The target is an ASCH domain-containing protein from the Terrabacteria group.

Target sequence: MKVLTLKQPWASLVANGYKVYEFRSWKTKYRGEILIHAGCGVDKEWLEKVKDYGIDFPKKKILCKVVLEDCIEIDDKLNKEILKLDKNVYGEKIRDGYAWKLGKVTKLEIEEKVNGQLGIWNYDVDK

Starting binder: QEYLFNFPENMTSEEMKERIQEIMDKVAEGEIELSEEQQLKVLKLMFRYSKLKYGVKSLEEALKYPGIDHKDLTEEQKKEFQ

Predicted structure:
């Protein structure tokens, strides 16, 4: 099954429905189900902004399944829309690159610790 | 492919973006799997792109921009991004 690795707090923000756009400098044609994996890395400044959201921030763990609904080249219109969203999640910075729109979140109970990889990688959930 | 992971120092930002895209497409399609060494090379290319495109000066600053995949790095590996 396809997997995307994020640092914390971003992985947990996706898994708990706070973050619906992931940002990358590269696009994908893939659409459909994708697993969200929390890597080992932490963006400490951002973690501090969301520590009181009442959610956990595990590392090296698959957290949820989402639907990769769209991959949008970021323009002025999308930047203006994102600037209206939670600043603790998206900040106030103007971006270019690609916004990956993430849909329906299904939390998973996979206890195995898993190392992350770059890009969209593959994990066998039925080991 | 030797060409795929050869990143000359004179690449333009557009050439870097195109190479990153080519590698990421091949990974997503299952055509290639990146070794740890190759992942580090690709991350360094993403960092070079971020420096040229956004004027960032450190890995910590670059990690705030979209387009840098977050890989767990040892302290020794982080020094290679200076």
């Amino acid at each position: 099954m396809k997997v995307l690795t994020l640092k914390q707090p971003w992985a947990s923000l996706v898994a708990n429905g706070y973050k619906v756009y992931e940002f990358r400098s590269w696009k994908t044609k893939y659409r459909g189900e994708i697993l969200i994996h929390a890597g080992c890395g932490v963006d400490k400044e951002w973690l501090e902004k969301v520590k009181d959201y009442g959610i956990d921030f595990p590392k090296k763990k698959i957290l949820c399944k989402v639907v990769l609904e769209d991959c949008i080249e970021i323009d002025d219109k999308l930047n203006k829309e994102i600037l209206k969203l939670d600043k603790n999640v998206y900040g106030e910075k103007i971006r270019d690159g690609y916004a990956w729109k993430l849909g329906k979140v299904t939390k998973l109970e996979i206890e195995e610790k898993v190392n992350g990889q770059l890009g969209i990688w593959n994990y066998d959930v039925d080991k | 492919q030797e060409y795929l992971f050869n990143f000359p120092e004179n690449m333009t930002s557009e050439e870097m973006k195109e190479r990153i895209q080519e590698i990421m497409d091949k990974v997503a399609e299952g055509e290639i799997e990146l070794s740890e060494e190759q992942q580090l090379k690709v991350l360094k290319l993403m960092f070079r792109y971020s420096k040229l495109k956004y004027g960032v000066k450190s890995l910590e600053e670059a990690l705030k921009y979209p387009g840098i995949d977050h890989k767990d790095l040892t302290e020794e590996q982080k020094k290679e991004f200076q």

All structures here, and the binding outcomes drawn from them, are computed rather than measured.

## Design 1: Y54L

Binder Y54, in helix 2, rests against target D96 and hydrogen-bonds to it. With Y54L, the binder is predicted to bind about as before. Leucine makes no lasting target contact, so the tyrosine's bond seems dispensable here. The starting binder remains the parent.

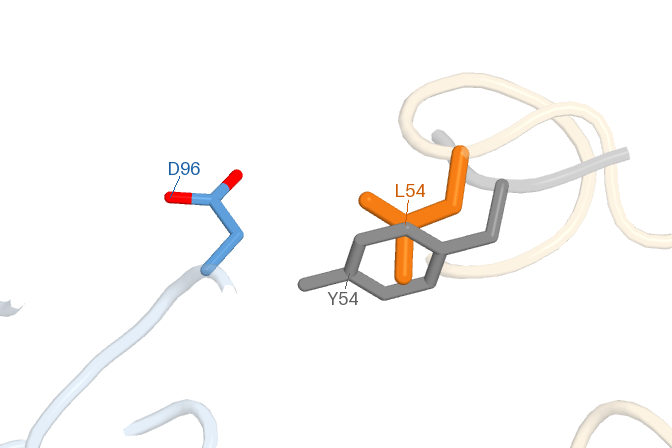
Y54L beside target D96, with the old side chain gray, the new one orange and target residues blue. These views use one predicted model apiece and draw its polar contacts as dashes; the discussion ignores those that don't recur across predictions.

## Design 2: Q21L and L34M

In helix 1, Q21 lies against target W26 and K27 and hydrogen-bonds to the K27 backbone; loop residue L34 grazes target L118. The double variant's predicted binding falls below the parent's. L21 keeps the packing but cannot make the bond, while M34 settles against L118. The lost bond may matter, but neither swap is isolated.

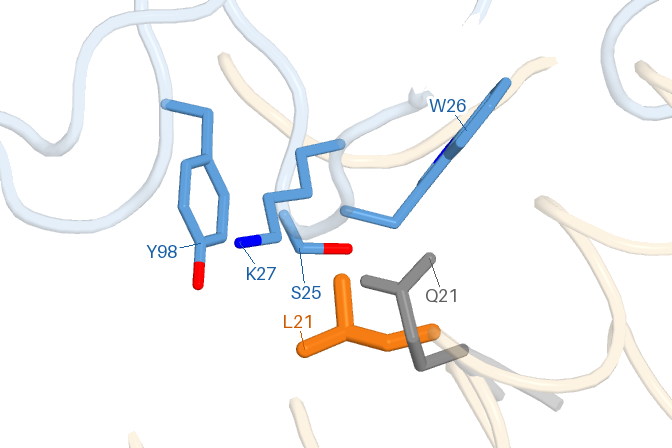
Q21L with target S25, W26, K27 and Y98.

## Design 3: A28R

A28, in helix 1, sits against target I120, and its backbone hydrogen-bonds to target K2. A28R strongly disfavors binding in the prediction. No reliable pose emerges, probably because a long, positive side chain fits poorly in a close approach beside a target lysine.

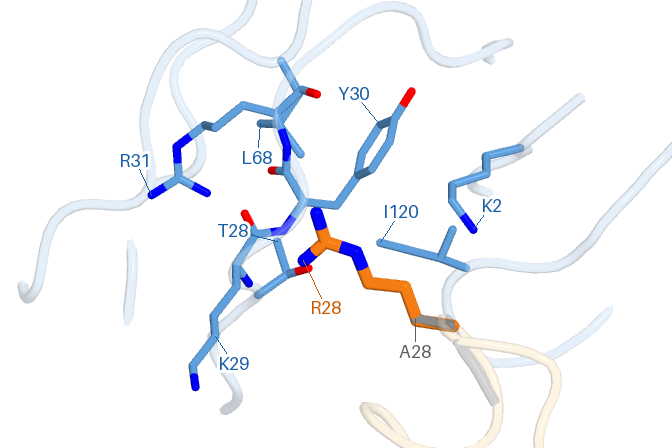
A28R laid onto the parent's pose, near target K2, K29, R31 and I120.

## Design 4: K17V

K17, in helix 1, leans on target Y98. With K17V, the binder is expected to bind less readily. Valine only brushes target S25. Its short, branched side chain may suit this helical site poorly.

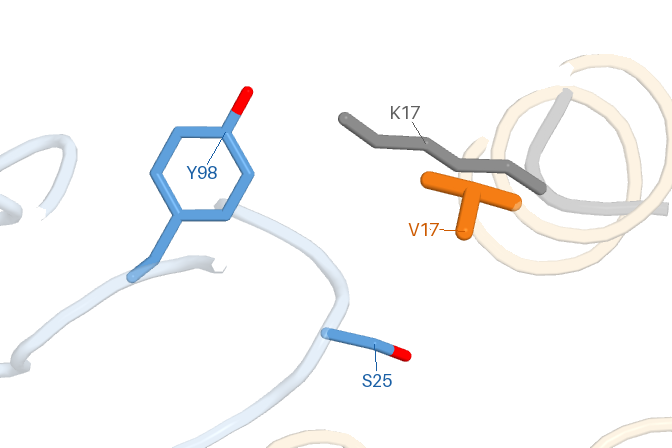
K17V with target S25 and Y98.

## Design 5: V27A

V27, in helix 1, skims target L118 and I120. The V27A variant's modelled binding parallels the parent's. Alanine lightly touches target I120 and N122, and binder M24 picks up L118. Valine's extra bulk apparently adds little, and the parent stays.

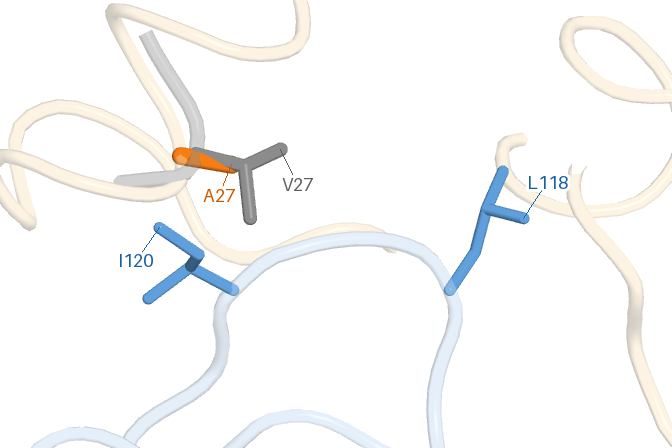
V27A with target L118 and I120.

## Design 6: K53T and H70W

K53, in helix 2, forms a salt bridge with target D96, and loop residue H70 lies against target K7. Together the swaps have a neutral influence on predicted binding. T53 loses steady contact, and W70 only grazes target K7 and L118. Neither original contact looks essential, though the effects could offset each other.

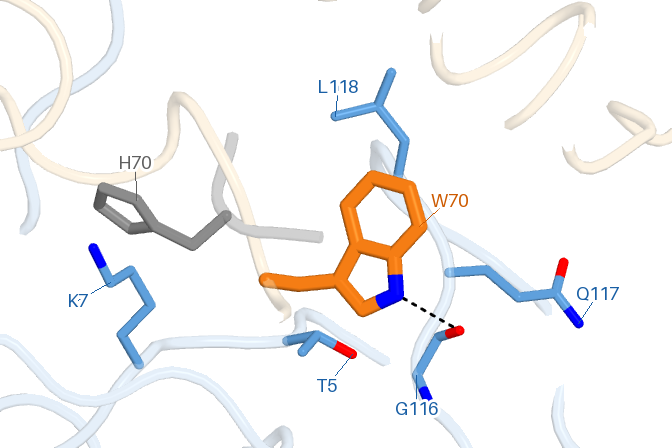
H70W with target T5, K7, Q117 and L118.

## Design 7: K17R

This swap revisits K17, which rests on target Y98. With K17R, the binder is predicted to bind much as before. Arginine holds no steady target contact, so losing Y98 cannot by itself explain the valine result. A long, charged, helix-friendly residue may be what counts.

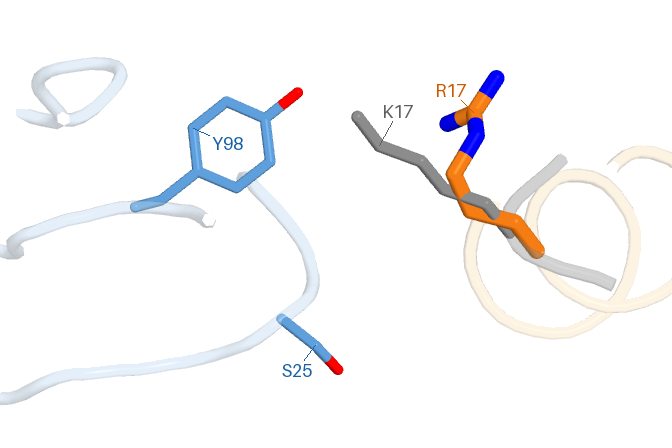
K17R with target S25 and Y98.

## Design 8: Q39I and D72V

Q39, in helix 2, contacts target Q117 and L118 and hydrogen-bonds to the L118 backbone. Loop residue D72 lies against target G39 and C40 and bonds to the backbone of C40 and G41. The variant underperforms the parent in modelled binding. The pose shifts, leaving I39 on L118 and V72 on target T5. Neither side chain can hydrogen-bond, a plausible cost that cannot be divided between them.

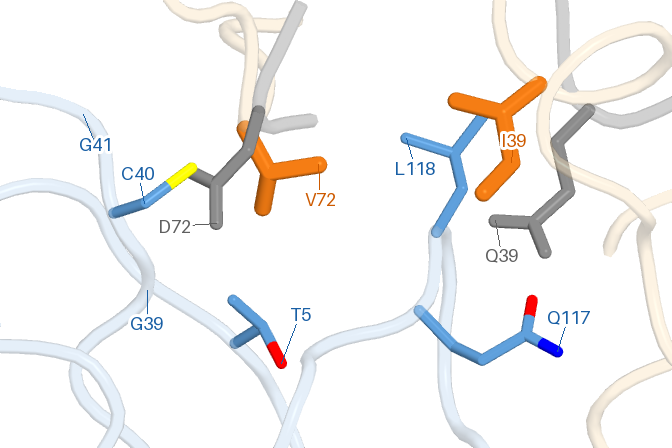
D72V and Q39I with target T5, G39, C40, G41, Q117 and L118.

## Design 9: K64S

K64, in helix 3, forms a salt bridge with target E45. K64S leaves predicted binding about level. The serine's backbone hydrogen-bonds to target W46, and the charge pair appears expendable.

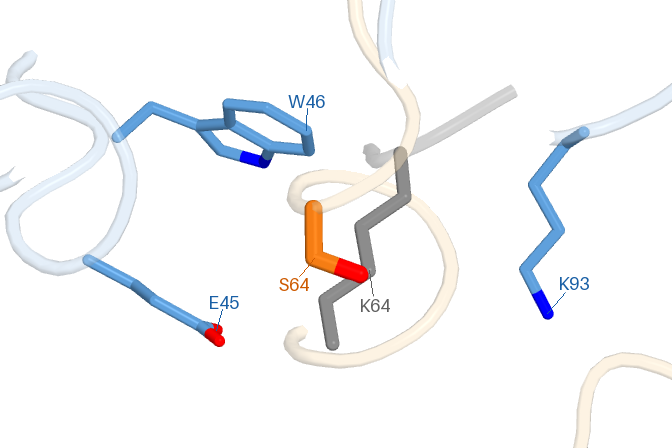
K64S with target E45, W46 and K93.

## Design 10: Q39K

Q39, with its bond to the target L118 backbone, now changes alone. With Q39K, the binder is expected to bind less readily. Lysine keeps the packing but bonds to target Q117 and the G116 backbone instead, and binder D72 loses its bond to target C40. Glutamine's particular bond may help position the binder.

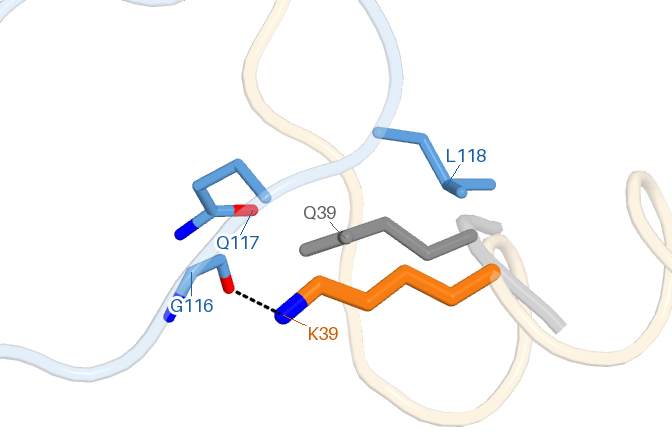
Q39K with target G116, Q117 and L118.

## Design 11: G67D

Loop residue G67 hydrogen-bonds through its backbone to target S25. The G67D variant outperforms the parent in predicted binding. Aspartate rests against S25, and binder K64 loses its bridge to target E45. These contacts do not explain the gain, though an acid may suit the surroundings of target R24, or replacing glycine may stiffen the loop. This design becomes the parent.

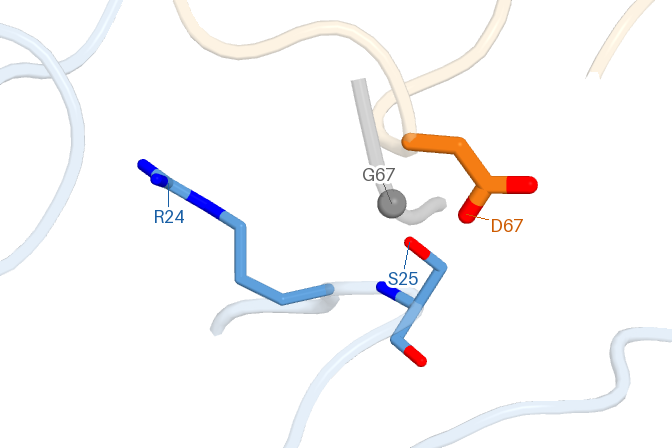
G67D with target R24 and S25.

## Design 12: L63Y and I68D

L63, in helix 3, makes a backbone hydrogen bond to target K7, while loop residue I68 has no lasting target contact. The pair favors binding in the prediction. The pose shifts: the Y63 backbone bonds to target W46, and D68 brushes target F23 and R95. Binder K17 gains a bond to target Y98, and binder M46 meets target L118. The gain may come from this reseating, with neither swap separately credited. Both carry forward into the new parent.

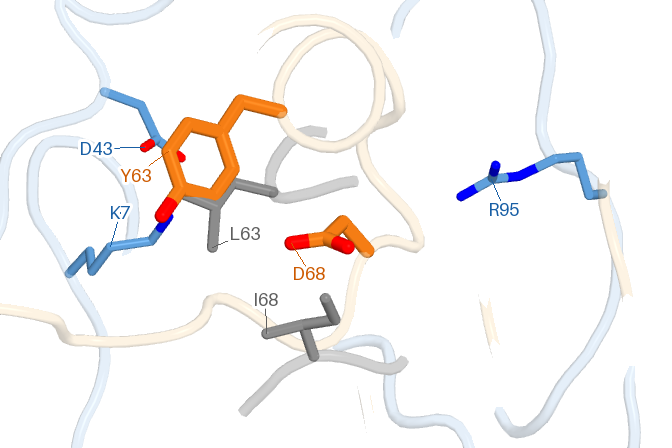
L63Y and I68D with target K7, D43 and R95, the old binder laid onto the new pose.

## Design 13: K64R

In this parent, K64 only skims target E45 and W46. With K64R, the binder is predicted to bind far less readily. Arginine forms salt bridges with target D43 and E45, but the pose moves, and binder K17, Y54 and Y63 lose contacts with target Y98, R95 and W46, respectively. The new charge pairs may pull the binder out of a better fit.

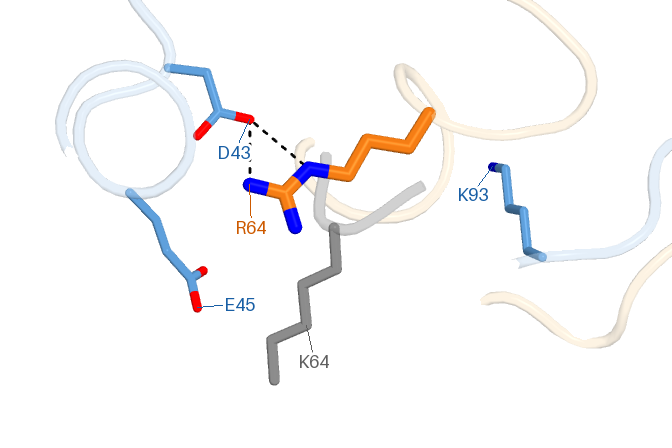
K64R with target D43, E45 and K93, the old binder laid onto the new pose.

## Design 14: I20E and A28K

In helix 1, I20 rests on target W26, and A28 meets target K2 and I120. The variant's computed binding falls far below the parent's. No trustworthy pose is found. Lysine may crowd the site as arginine seemed to, and glutamate puts a charge against an aromatic ring; either could be responsible.

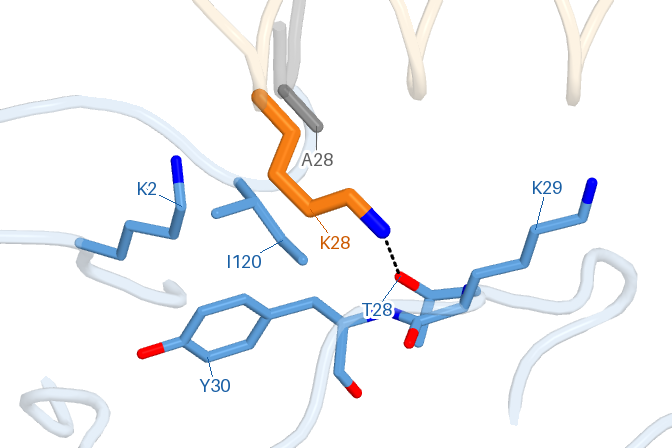
A28K with target K2, T28, K29, Y30 and I120.

## Design 15: D72W

D72 now lies against target K7 and G39, still bonding to the backbone of target C40 and G41. D72W sharply disfavors modelled binding. Tryptophan lands on target T5 and K7, the pose shifts, and contacts with target Y98 and R95 are lost. As with valine, the likely problem is losing a small acid that accepts backbone hydrogen bonds.

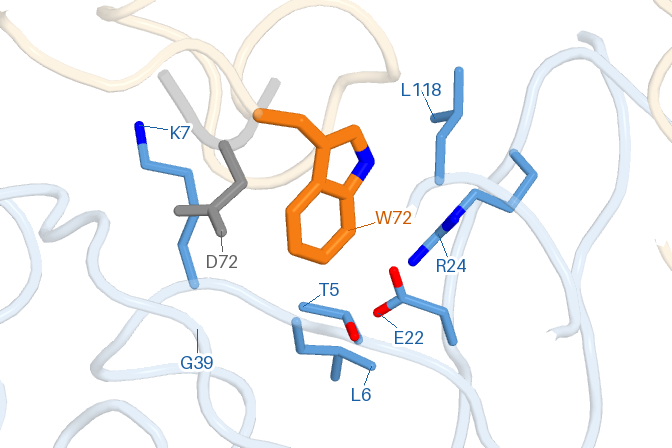
D72W with target T5, K7, R24 and G39.

## Design 16: Y49L

Y49, in helix 2, makes only glancing contact with target S25. With Y49L, the binder is expected to bind much less readily. Leucine has no steady target contact, and binder K17 and Y54 lose their hold on target Y98 and R95. The tyrosine's own contact is too slight to explain this; it may support the binder's shape.

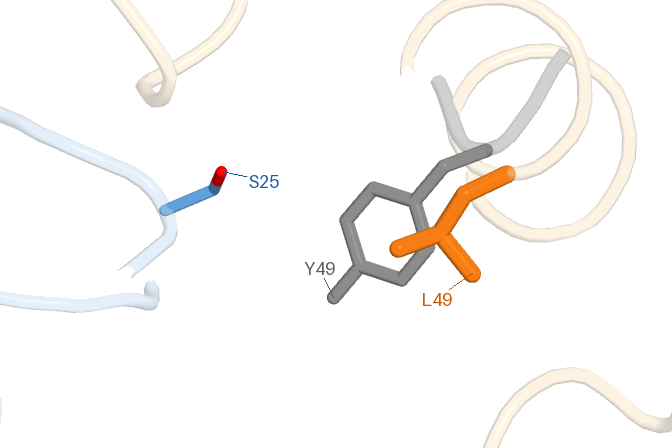
Y49L with target S25.

## Design 17: E33D and K71R

Loop residues E33 and K71 graze target Q117 and K7, respectively. The variant's predicted binding roughly matches the parent's. D33 has no lasting contact, R71 still skims K7, and binder K17 loses its bond to target Y98. These marginal positions seem to tolerate swaps that preserve charge. The parent stays.

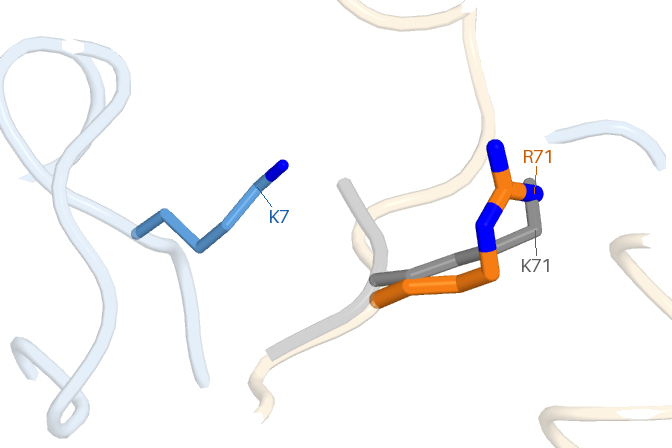
K71R with target K7.

## Design 18: Y49E

This swap returns to Y49 and its light touch on target S25. Y49E strongly disfavors predicted binding. Glutamate makes no steady target contact, and binder K17 and I20 come away from target Y98 and W26. Since neither leucine nor glutamate substitutes, the aromatic ring may help hold helix 1 in place.

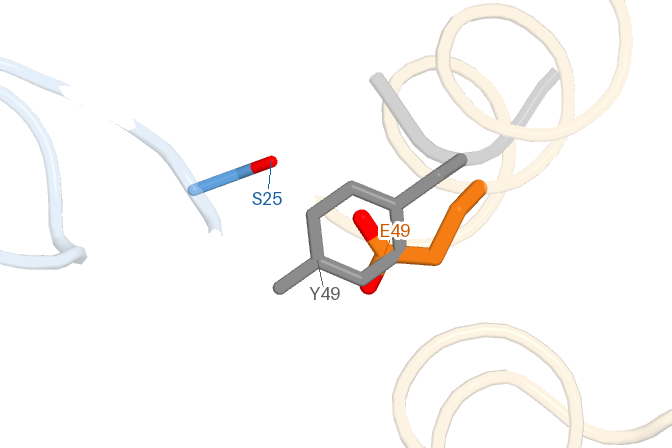
Y49E with target S25.

## Design 19: V27I

V27 sits at the fringe of target L118 and I120. With V27I, the binder is predicted to bind less readily. Isoleucine also brushes target W121 and N122, while binder K17 and I20 lose target Y98 and W26. Alanine was tolerated in an earlier parent, so the added bulk may be nudging helix 1 aside.

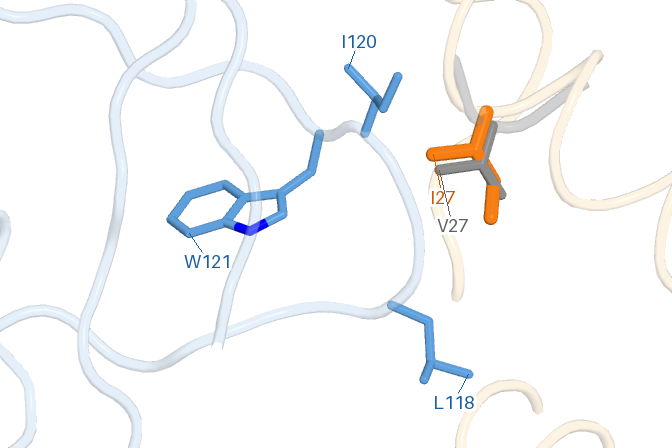
V27I with target L118, I120 and W121.

## What the predictions favor

The best binder is design 12, carrying L63Y, G67D and I68D. Its modelled interface is confident, and its predicted binding is far better than the starting binder's.

Final binder: QEYLFNFPENMTSEEMKERIQEIMDKVAEGEIELSEEQQLKVLKLMFRYSKLKYGVKSLEEAYKYPDDDHKDLTEEQKKEFQ

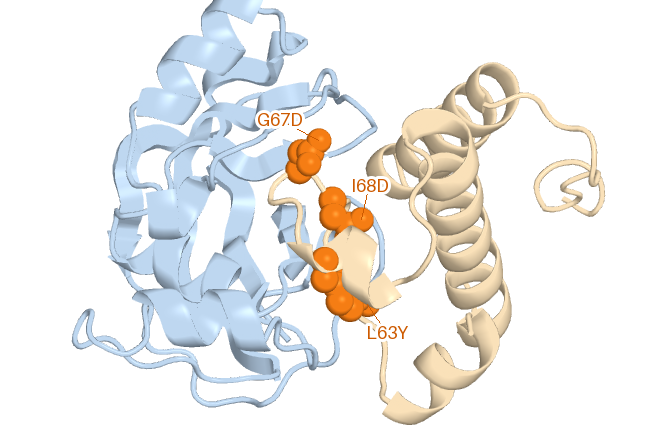
The final complex, with the target pale blue, the binder pale orange and the changed side chains as orange spheres.

The predictions favor nonpolar cover for two target residues: W26, met by binder I20, Q21 and M24, and L118, met by binder M24, L34, V42, L43 and M46. Around these sit polar side chains that bond to the target backbone: Q21 to K27, Q39 to L118, and D72 to C40 and G41.

An acidic binder loop is also favored. In the final pose, D67 lies against target F23, I94 and R95 and forms a salt bridge with R95. Nearby, binder P66 meets target F23, W46 and Y90, and binder D69 bonds to target S25. Binder Y63 and D68 are supported only as a pair.

Elsewhere on the binder, the models prefer a long, positive residue at 17, nothing larger than valine at 27, alanine at 28, and tyrosine at 49 despite its slight contact. They disfavor long basic side chains at 28, hydrophobic ones at 72, and arginine at 64, whose added salt bridges come with a poorer predicted fit overall.